Researcher: The target is an ACT domain-containing protein from Candidatus Verstraetearchaeota, possibly just one domain of it. ACT domains are best known as small regulatory modules that often bind amino acids. The binder is a 93-residue minibinder. These are the two starting sequences.

Target: MHFLDNGLWHLVEDVADKYVVIIAIGPDRSGLIAEITSVIADFGCNIEDMDQVVMHGIFILSLLVNISPDVSVLEKMRTKLQYRCHELGLEVTFYYAGTK

Starting binder: MKKLYVFIESLKNFESILKELEKHLSPDAEVRIKEAPNGNILALIDLPDTGRGLIFFISAKTKTARFLGIVKIKNYDIYEKVFIESLKEEGLL

In silico complex, binder last:
């Protein structure tokens, strides 16, 4: 990270979106999307894409979540969502690049 | 997708995994790959007529595939970037 003298640094930081991809997989049952999305909504993150597939009784959810307003909420969201997904019988995985 | 997963795991030659998948998909199915210098692969395999793809991480060392999820193909550029960056941070790509 470096500082720019003309203030362009602020604009570059504001344009560079940070995303997390969240994949939840497990036995299908009613209400799974609502349970998962309500947790994410509590952290104020924008869900920019969402797709649900059920294959042979297995629920698979793919979420593209924009965390750019406050990347620091990611770890709290991850912890709460991991706990909730465990209660629902779902395995959840997070993909993001949080360094540098 | 149990048969596809078992088929991937039975292959001894990592390069041939993707070619064998193409034989079992429709003639119009596409496979997209990104190979890292360490030989590991991120792959998208088209689900015919769905607009979606199956995403796999393939380990050169263990000759196994890990299913990562299903995504809309039209958005794959964004998903691929996030998958690659995340897997690089873990030392897998």
């Amino acid at each position: 990270m470096h500082f720019l003298d003309n203030g362009l640094w602020h604009l570059v930081e504001d344009v560079a979106d940070k995303y997390v991809v969240i994949i939840a997989i497990g036995p299908d049952r009613s209400g799974l999307i609502a349970e998962i999305t309500s947790v994410i909504a509590d952290f104020g993150c924008n869900i920019e894409d969402m797709d649900q597939v059920v294959m042979h009784g297995i629920f698979i959810l793919s979420l593209l979540v924009n965390i750019s307003p406050d990347v620091s909420v990611l770890e709290k969201m991850r912890t709460k969502l991991q706990y909730r997904c465990h209660e629902l019988g779902l395995e959840v995985t997070f993909y993001y690049a949080g360094t540098k | 997708m149990k048969k596809l997963y078992v088929f991937i795991e039975s292959l001894k030659n990592f390069e041939s995994i993707l070619k064998e998948l193409e034989k079992h998909l429709s003639p119009d199915a596409e496979v997209r790959i990104k190979e890292a210098p360490n030989g590991n692969i991120l792959a998208l395999i088209d689900l015919p007529d769905t607009g979606r793809g199956l995403i796999f991480f393939i380990s050169a060392k263990t000759k196994t595939a890990r299913f990562l999820g299903i995504v809309k193909i039209k958005n794959y550029d964004i998903y691929e970037k996030v998958f690659i960056e995340s897997l690089k941070e873990e030392g897998l790509l």

How does the starting design sit on the target?

Modeller: Mostly through its strand 4 and helix 2. On strand 4, Phe67 lies against the target's Ile25 and Ile60, Leu68 meets Tyr95, and Ile70 touches Val53 while its backbone hydrogen-bonds to Ser62. Lys72 forms a salt bridge with Asp49. On helix 2, Tyr79 rests on Val21 and Leu64 and hydrogen-bonds to Asp49, which Asn75 also does. Val82 and Phe83 both cover Val21 and Tyr95. Further along, Ser86 and Glu89 hydrogen-bond to the target's backbone at Tyr96 and Gly98. Arg52, on strand 3, pairs with Asp51.

Researcher: How far can these statements be trusted?

Modeller: They are all computed: the structures are models, and each verdict on binding comes from a predicted score for the interface, not from a measurement. The starting design is the first reference, and an edit is carried forward only if its step beats the reference.

Researcher: Take I70N + F83G first, one edit on strand 4 and one on helix 2. What happens?

Modeller: Predicted affinity decreases greatly, and the reference stays as it is. The model finds no reliable placement for this variant, so only the old contacts can be discussed. Ile70 touches the target's Val53, and Phe83 covers Val21 and Tyr95. Asparagine is polar and glycine has no side chain, so both edits probably give up hydrophobic contact. Their shares can't be separated.

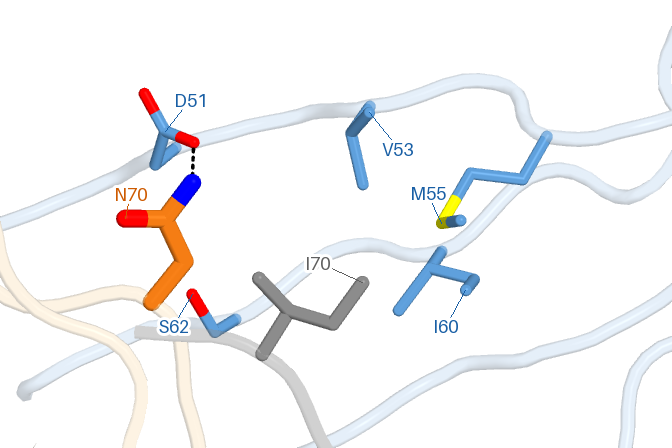
Close-up of I70N, with the old side chain in gray, the new one in orange and the target's Asp51, Val53, Met55, Ile60 and Ser62 in blue. The close-ups each come from a single predicted structure, whose polar contacts are dashed; some don't hold up in repeat predictions, and the text doesn't count them.

Researcher: And L68Y + Y79F, again strand 4 plus helix 2?

Modeller: This pair is predicted to be very harmful, so neither edit is kept. Again the modelled pose is too uncertain to read. In the reference, Leu68 sits against the target's Tyr95, while Tyr79 touches Val21 and Leu64 and hydrogen-bonds to Asp49. Phenylalanine keeps the ring but lacks the hydroxyl, so the loss of that hydrogen bond is a likely contributor. L68Y may matter just as much.

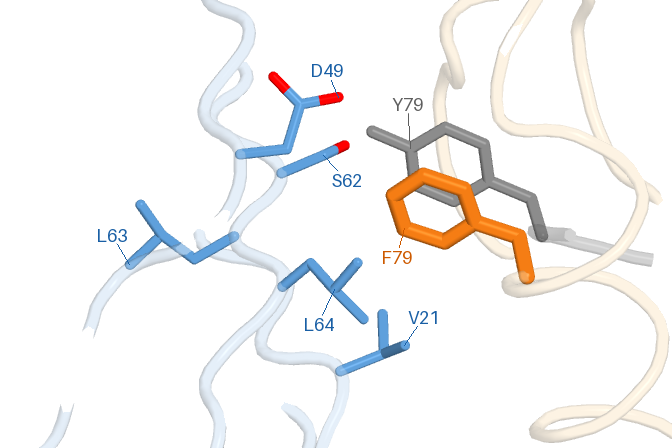
Close-up of Y79F, with the target's Val21, Asp49, Ser62, Leu63 and Leu64.

Researcher: What about L68I + F83M, at the same strand position and further along helix 2?

Modeller: It is a better predicted binder, and both edits enter the reference. Ile68 keeps the contact with the target's Tyr95. Met83 also keeps Tyr95 but lets go of Val21. Nearby, Tyr79 now touches Asp49 and Leu63 as well, while Arg52 keeps its salt bridge to Asp51 with less contact around it, and Glu85 leaves Ala97. Perhaps the flexible methionine lets Tyr79 settle more fully, but the two edits arrive together.

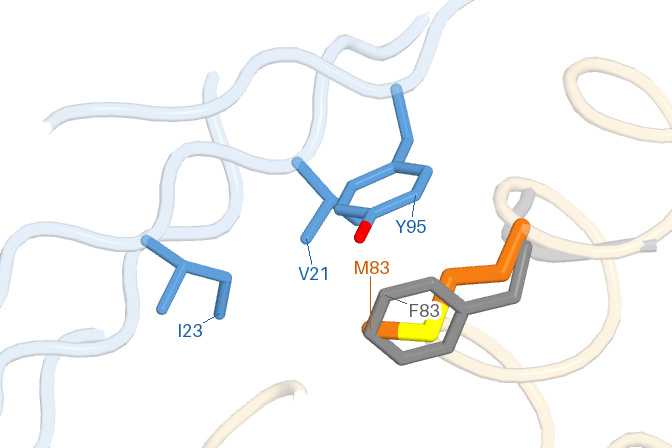
Close-up of F83M, with the target's Val21, Ile23 and Tyr95.

Researcher: Now G69M + Y79F + L87K, with Gly69 on strand 4 and the other two on helix 2.

Modeller: The variant is predicted to bind far worse, and the reference is unchanged. No dependable pose comes out. Before the edits, Gly69 makes only slight contact with the target's Ile23 and Ile60, and Leu87 only grazes Tyr95. Tyr79 does much more, reaching Val21, Asp49, Ser62, Leu63 and Leu64 and hydrogen-bonding to Asp49. Losing its hydroxyl again fits the result, though a bulky methionine in place of glycine could also be to blame.

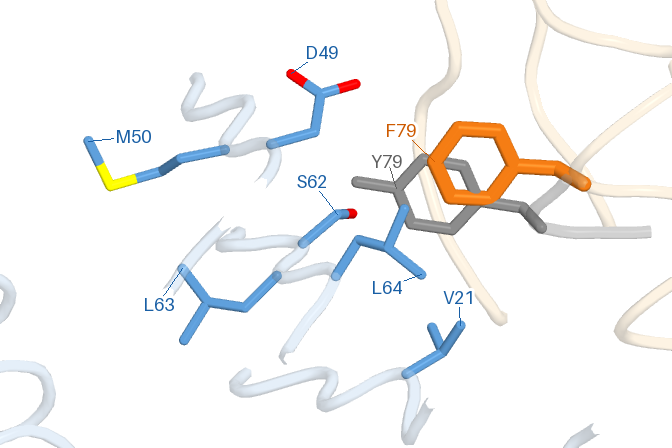
Close-up of Y79F, with the target's Val21, Asp49, Met50, Ser62, Leu63 and Leu64.

Researcher: How does I17V + V82F do, the first on helix 1 and the second on helix 2?

Modeller: Predicted affinity decreases, so the reference keeps Ile17 and Val82. Val17 still meets the target's Ile58 but no longer reaches Met55. Phe82 gains contacts, touching Tyr19, Leu64, Tyr96 and Ala97 besides Val21 and Tyr95. Yet Ser86 loses its hydrogen bond to the backbone of Tyr96, and Glu89 loses Ala97. The large ring may push its neighbours out of place, so more contact at one residue need not help the whole interface.

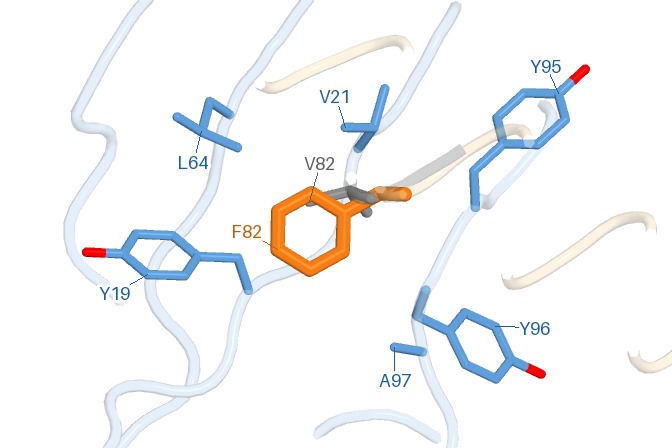
Close-up of V82F, with the target's Tyr19, Val21, Leu64, Tyr95, Tyr96 and Ala97.

Researcher: L11K + R52W + N75Y touches a loop, strand 3 and helix 2. What is the result?

Modeller: A much poorer predicted binder, and nothing is carried forward. The pose can't be relied on. In the reference, Leu11 has only a passing contact with the target's Glu91, but Arg52 forms a salt bridge with Asp51 and Asn75 hydrogen-bonds to Asp49. Tryptophan has no charge to offer Asp51, which probably hurts. The step doesn't show how much each edit costs.

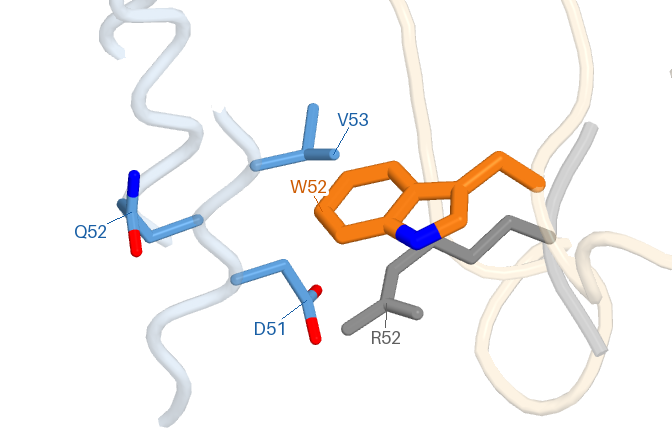
Close-up of R52W, with the target's Asp51, Gln52 and Val53.

Researcher: Then I70T + Y79S + S86A, one on strand 4 and two on helix 2?

Modeller: These edits are predicted to be very harmful together, and the reference stands. Without a credible pose, the old contacts are the only guide. Ile70 covers the target's Val53 and Ile60, Tyr79 spans several residues from Val21 to Leu64, and Ser86 hydrogen-bonds to the backbone of Tyr96. All three replacements are small, and alanine can't make a side-chain hydrogen bond, so the variant probably loses both contact area and polar anchors.

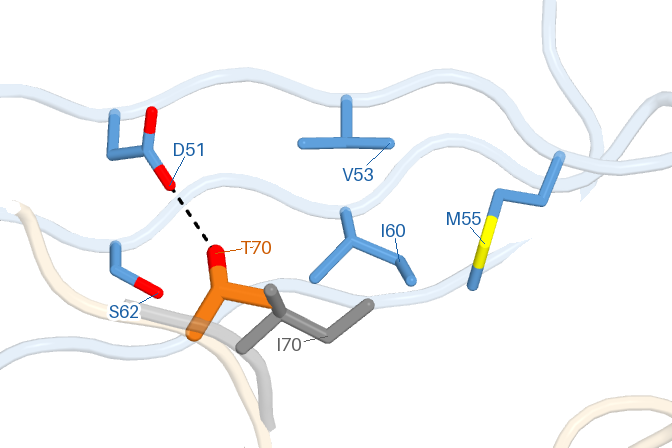
Close-up of I70T, with the target's Asp51, Val53, Met55, Ile60 and Ser62.

Researcher: What do F14H + I17L + L87Y do? They fall in a loop, on helix 1 and on helix 2.

Modeller: The variant is predicted to bind better, and all three edits join the reference. His14 keeps the target's Ile58 but gives up Ile25. Leu17 holds Met55 and Ile58 and adds Ile60. Tyr87 now rests on Tyr95, which Leu87 only grazed. Lys72 loses its salt bridge with Asp49, evidently a tolerable price. An aromatic side chain suits a tyrosine neighbour, so L87Y plausibly helps, but no variant isolates it.

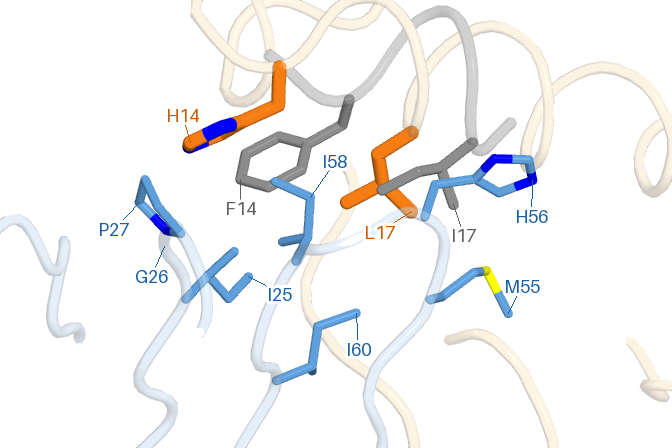
Close-up of I17L and F14H, with the target's Ile25, Gly26, Pro27, Met55, His56, Ile58 and Ile60.

Researcher: And S10N + E20H, in a loop and on helix 1?

Modeller: Predicted affinity increases, so the reference now carries Asn10 and His20 too. Ser10 had only a faint contact with the target's Glu91, and Asn10 has none that lasts. His20 keeps the hydrogen bond to His56 and stays against it, but leaves Met55, which Ile70 now touches. Histidine offers both polarity and an aromatic ring to His56, which may suit it. Still, the contacts change too little to explain the gain fully.

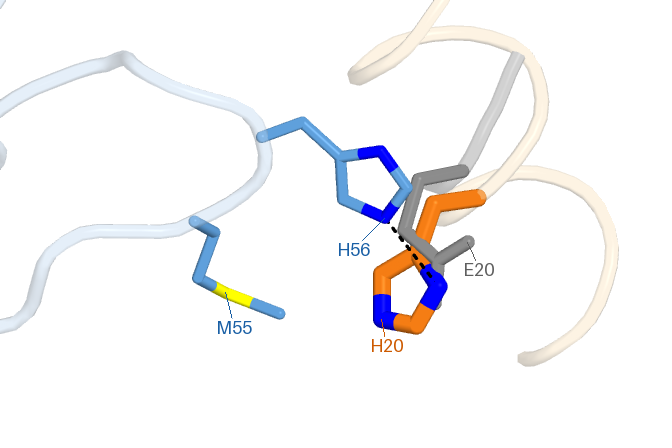
Close-up of E20H, with the target's Met55 and His56.

Researcher: Consider I68L + Y76V, on strand 4 and helix 2.

Modeller: It is a poorer predicted binder, and Ile68 and Tyr76 stay. Leu68 has only light contact with the target's Ile23, Ile25 and Tyr95, where Ile68 sits firmly on Tyr95. Residue 76 has no lasting target contact either way. Lys72 regains its salt bridge with Asp49, but Ser16 and His20 both lose their hydrogen bonds to His56, and Ile70 loses Met55. The weaker hold on Tyr95 may contribute.

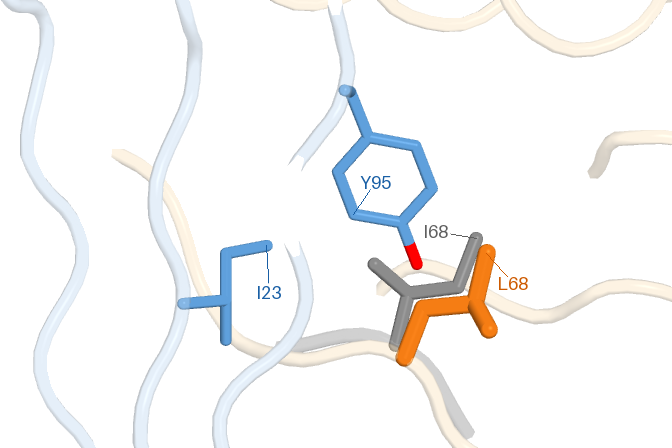
Close-up of I68L, with the target's Ile23 and Tyr95.

Researcher: What if I68L comes with S59D on strand 3 and V82I on helix 2?

Modeller: The combination S59D + I68L + V82I is predicted to be harmful, and the reference doesn't change. Leu68 again touches the target only lightly. Ile82 keeps Val21 and Tyr95 and adds Tyr19, while residue 59 meets nothing on the target before or after. His20 loses its hydrogen bond to His56, and Tyr79 loses Ser62. The looser Leu68 is again a plausible factor, and the extra contact from Ile82 doesn't rescue the variant.

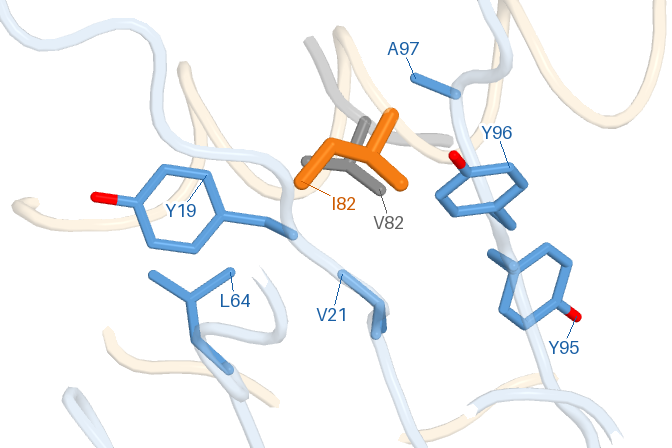
Close-up of V82I, with the target's Tyr19, Val21, Leu64, Tyr95 and Tyr96 and Ala97.

Researcher: I33L + I68L + V82I keeps two of those edits and swaps the third for one on strand 1. Does that change the picture?

Modeller: Predicted affinity decreases greatly here, and none of the edits is kept. Leu68 and Ile82 make the same target contacts as in the previous step, and residue 33 has none. The binder's helix 1 end suffers: His14 leaves the target's Ile58, and Ser16 loses His56 altogether. Since the main difference from the previous step is I33L in place of S59D, I33L may disturb the binder itself, but that is an inference.

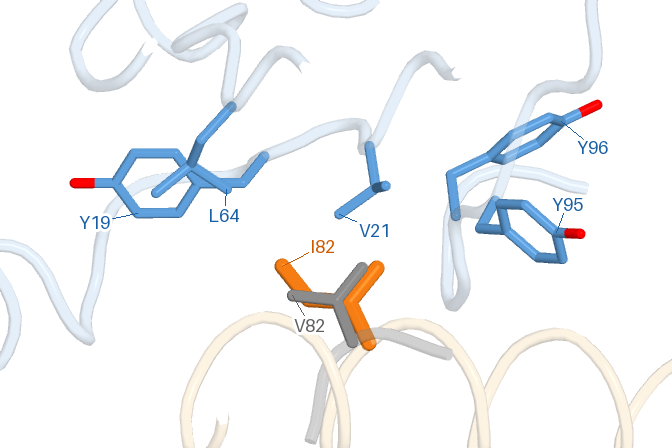
Close-up of V82I, with the target's Tyr19, Val21, Leu64, Tyr95 and Tyr96.

Researcher: How about L17F + E89S, one on each helix?

Modeller: The variant is predicted to bind worse, and the reference keeps Leu17 and Glu89. Both new side chains lack any lasting target contact. Leu17 was on the target's Met55 and Ile58, and Glu89 was on Ala97 with a hydrogen bond to the backbone of Gly98. Phenylalanine may be too big for leucine's place, and serine is probably too short to reach as glutamate does. Either loss could matter.

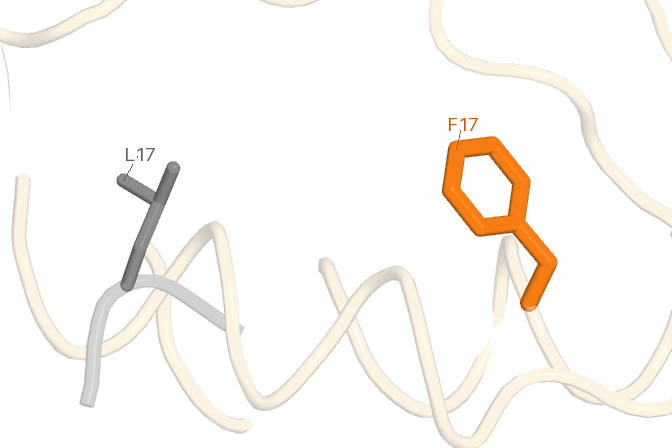
L17F, with the old binder laid onto the new pose; no target residue is close enough to be drawn.

Researcher: P27D + L44T changes a loop and strand 2. What comes of it?

Modeller: It is a far poorer predicted binder, so both edits are dropped. Neither position touches the target before or after. What fades is the contact around helix 1: His14 and Leu17 leave the target's Ile58, and Ser16 loses its hydrogen bond to His56. Lys72 regains Asp49, without rescuing the result. Threonine is more polar than leucine, so L44T may weaken the binder's own packing, but the contacts don't settle this.

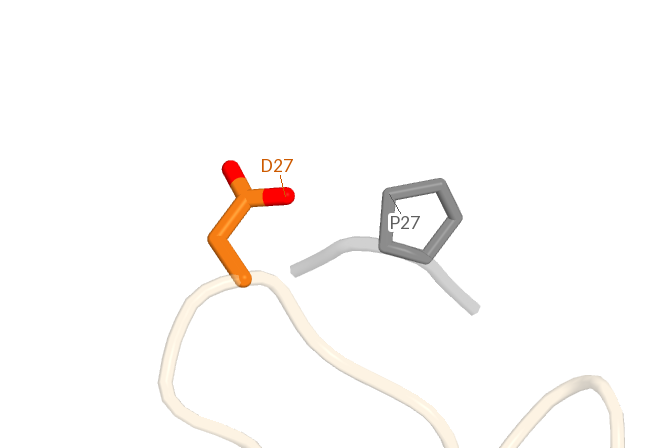
P27D, with the old binder laid onto the new pose; no target residue is close enough to be drawn.

Researcher: And L42I + A60K + V82I, on strand 2, in a loop and on helix 2?

Modeller: These edits are predicted to be harmful in combination, and the reference is retained. Residues 42 and 60 don't touch the target, and Ile82 keeps exactly the contacts of Val82, with Val21 and Tyr95. The changes elsewhere are small: Ile70 leaves Met55 and Tyr79 leaves Ser62, while Met83 gains Ile23 and Tyr87 gains a hydrogen bond to Tyr95. These contacts don't explain the drop.

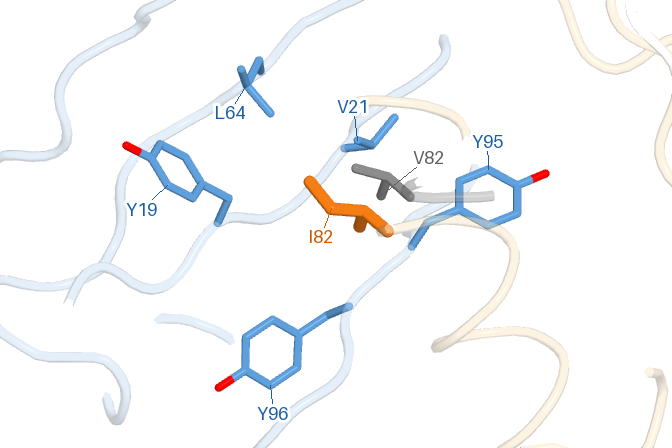
Close-up of V82I, with the target's Tyr19, Val21, Leu64, Tyr95 and Tyr96.

Researcher: Next, S16E + F57Y + V82I, spread over helix 1, strand 3 and helix 2.

Modeller: Predicted affinity decreases, and Ser16, Phe57 and Val82 remain. Ser16 touches the target's His56 and hydrogen-bonds to it, whereas Glu16 has no steady contact. Residue 57 never meets the target. Ile82 adds Tyr96, but Ser86 loses its hydrogen bond to that residue's backbone. Arg52 and Lys72 gain contact with Asp51 and Asp49, which isn't enough. The longer, charged glutamate probably fits poorly where serine sits.

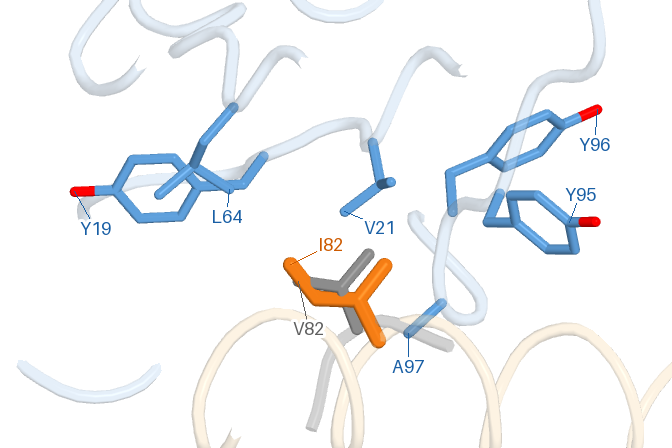
Close-up of V82I, with the target's Tyr19, Val21, Leu64, Tyr95, Tyr96 and Ala97.

Researcher: I68V + I70V + V82I exchanges only aliphatic side chains, two on strand 4 and one on helix 2. Is that tolerated?

Modeller: No, it is a poorer predicted binder, and the reference stays put. Val68 still meets the target's Tyr95. Val70 keeps Val53, Ile60 and its backbone hydrogen bond to Ser62 but no longer reaches Met55, as might be expected of a shorter side chain. Ile82 gains Tyr19. Away from the edits, His20 loses its hydrogen bond to His56. No single change here can be held responsible.

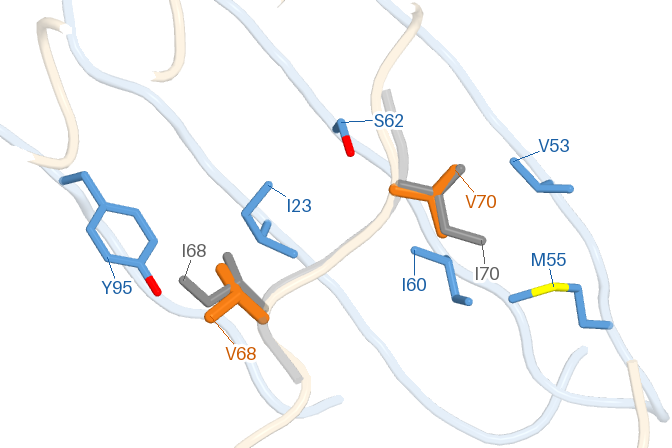
Close-up of I70V and I68V, with the target's Ile23, Val53, Met55, Ile60, Ser62 and Tyr95.

Researcher: What does S16D + I70T do, on helix 1 and strand 4?

Modeller: The pair is predicted to bind worse, so Ser16 and Ile70 are kept. Asp16 only brushes the target's His56 and loses the hydrogen bond. Thr70 gains a hydrogen bond to Asp51 and keeps Ile60 and the backbone hydrogen bond to Ser62, but gives up Val53 and Met55. Lys72 regains its salt bridge with Asp49. The new polar contacts apparently don't repay the lost hydrophobic ones.

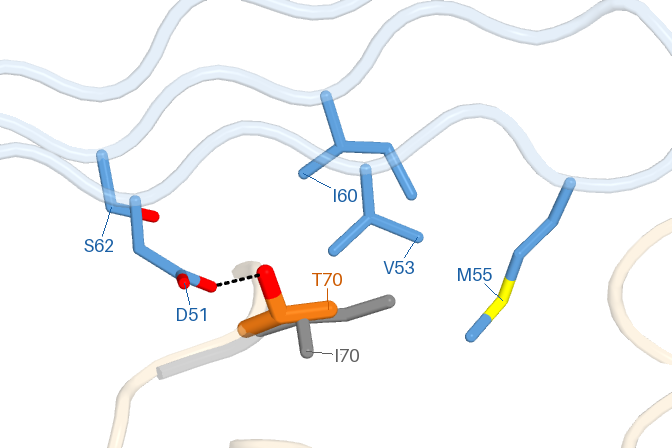
Close-up of I70T, with the target's Asp51, Val53, Met55, Ile60 and Ser62.

Researcher: And L17E + G69D, also on helix 1 and strand 4?

Modeller: This variant is predicted to bind far worse, and the reference is unchanged. The model can't place it reliably. Leu17 lies on the target's Met55 and Ile58, and Gly69 sits close to Ile23 and Ile60 with only slight contact. Both edits bring a negative charge towards hydrophobic residues, which is a likely reason for the loss, though the step doesn't say which costs more.

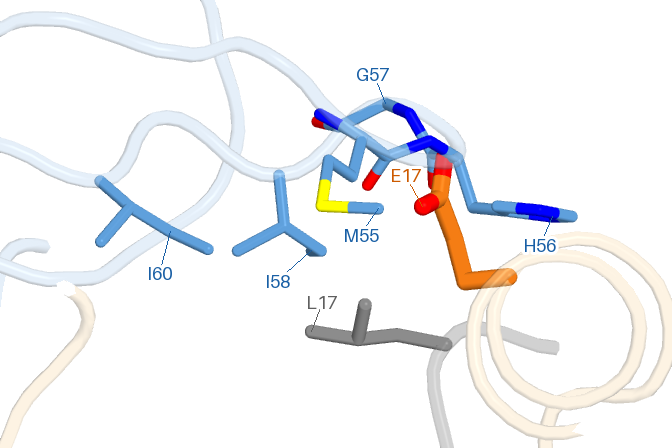
L17E laid onto the earlier design's pose, with the target's Met55, His56, Gly57, Ile58 and Ile60.

Researcher: Which design comes out on top overall?

Modeller: The reference set by S10N + E20H, which also carries L68I, F83M, F14H, I17L and L87Y. It is a far better predicted binder than the starting design, with a confidently modelled interface.

Final binder: MKKLYVFIENLKNHESLLKHLEKHLSPDAEVRIKEAPNGNILALIDLPDTGRGLIFFISAKTKTARFIGIVKIKNYDIYEKVMIESYKEEGLL

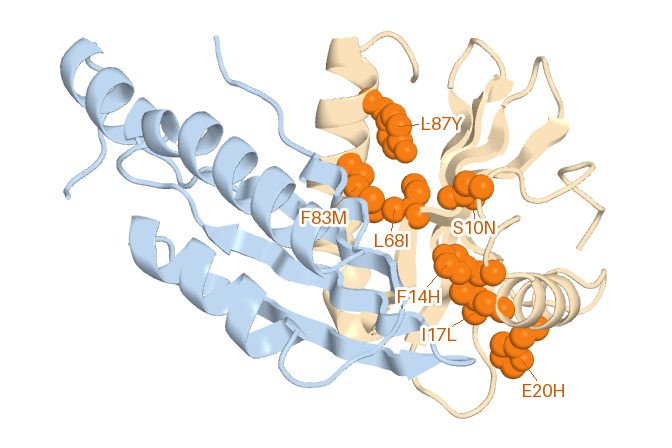
The whole final complex, with the target in pale blue, the binder in pale orange and the side chains that differ from the start as orange spheres.

Researcher: So what does this target want from a binder?

Modeller: The predictions favor a hydrophobic strand 4. Isoleucine at 70 covers Val53, Met55 and Ile60, and the asparagine, threonine and valine variants all do worse, though always in company. Isoleucine at 68 suits Tyr95: it arrives in an improving step, and each step returning to leucine loses ground.

On helix 2, they favor tyrosine at 79, which joins a hydrophobic patch to Asp49; every step that replaces it does far worse, but never alone. Valine at 82 is the safer choice, since the steps with isoleucine or phenylalanine all lose, even where contacts increase. Methionine at 83 and tyrosine at 87 go with gains beside Tyr95. Ser86 and Glu89 are worth keeping for their hydrogen bonds to the target's backbone.

On helix 1, position 17 wants a medium-sized hydrophobic side chain, with leucine favored over valine, phenylalanine and glutamate. Small, neutral serine at 16 and histidine at 20 suit His56; acids at 16 go with losses.

Polar partners belong opposite the target's acidic residues: Arg52 for Asp51, Asn75 for Asp49. The salt bridge from Lys72 to Asp49 is a poor guide, because it disappears in one improving step and returns in several losing ones.

What to avoid is charge at 17, polarity at 70 and extra bulk at 82. Care is also due at positions that never touch the target, such as 33 and 44: steps that change them can lose heavily, for reasons the contacts don't show.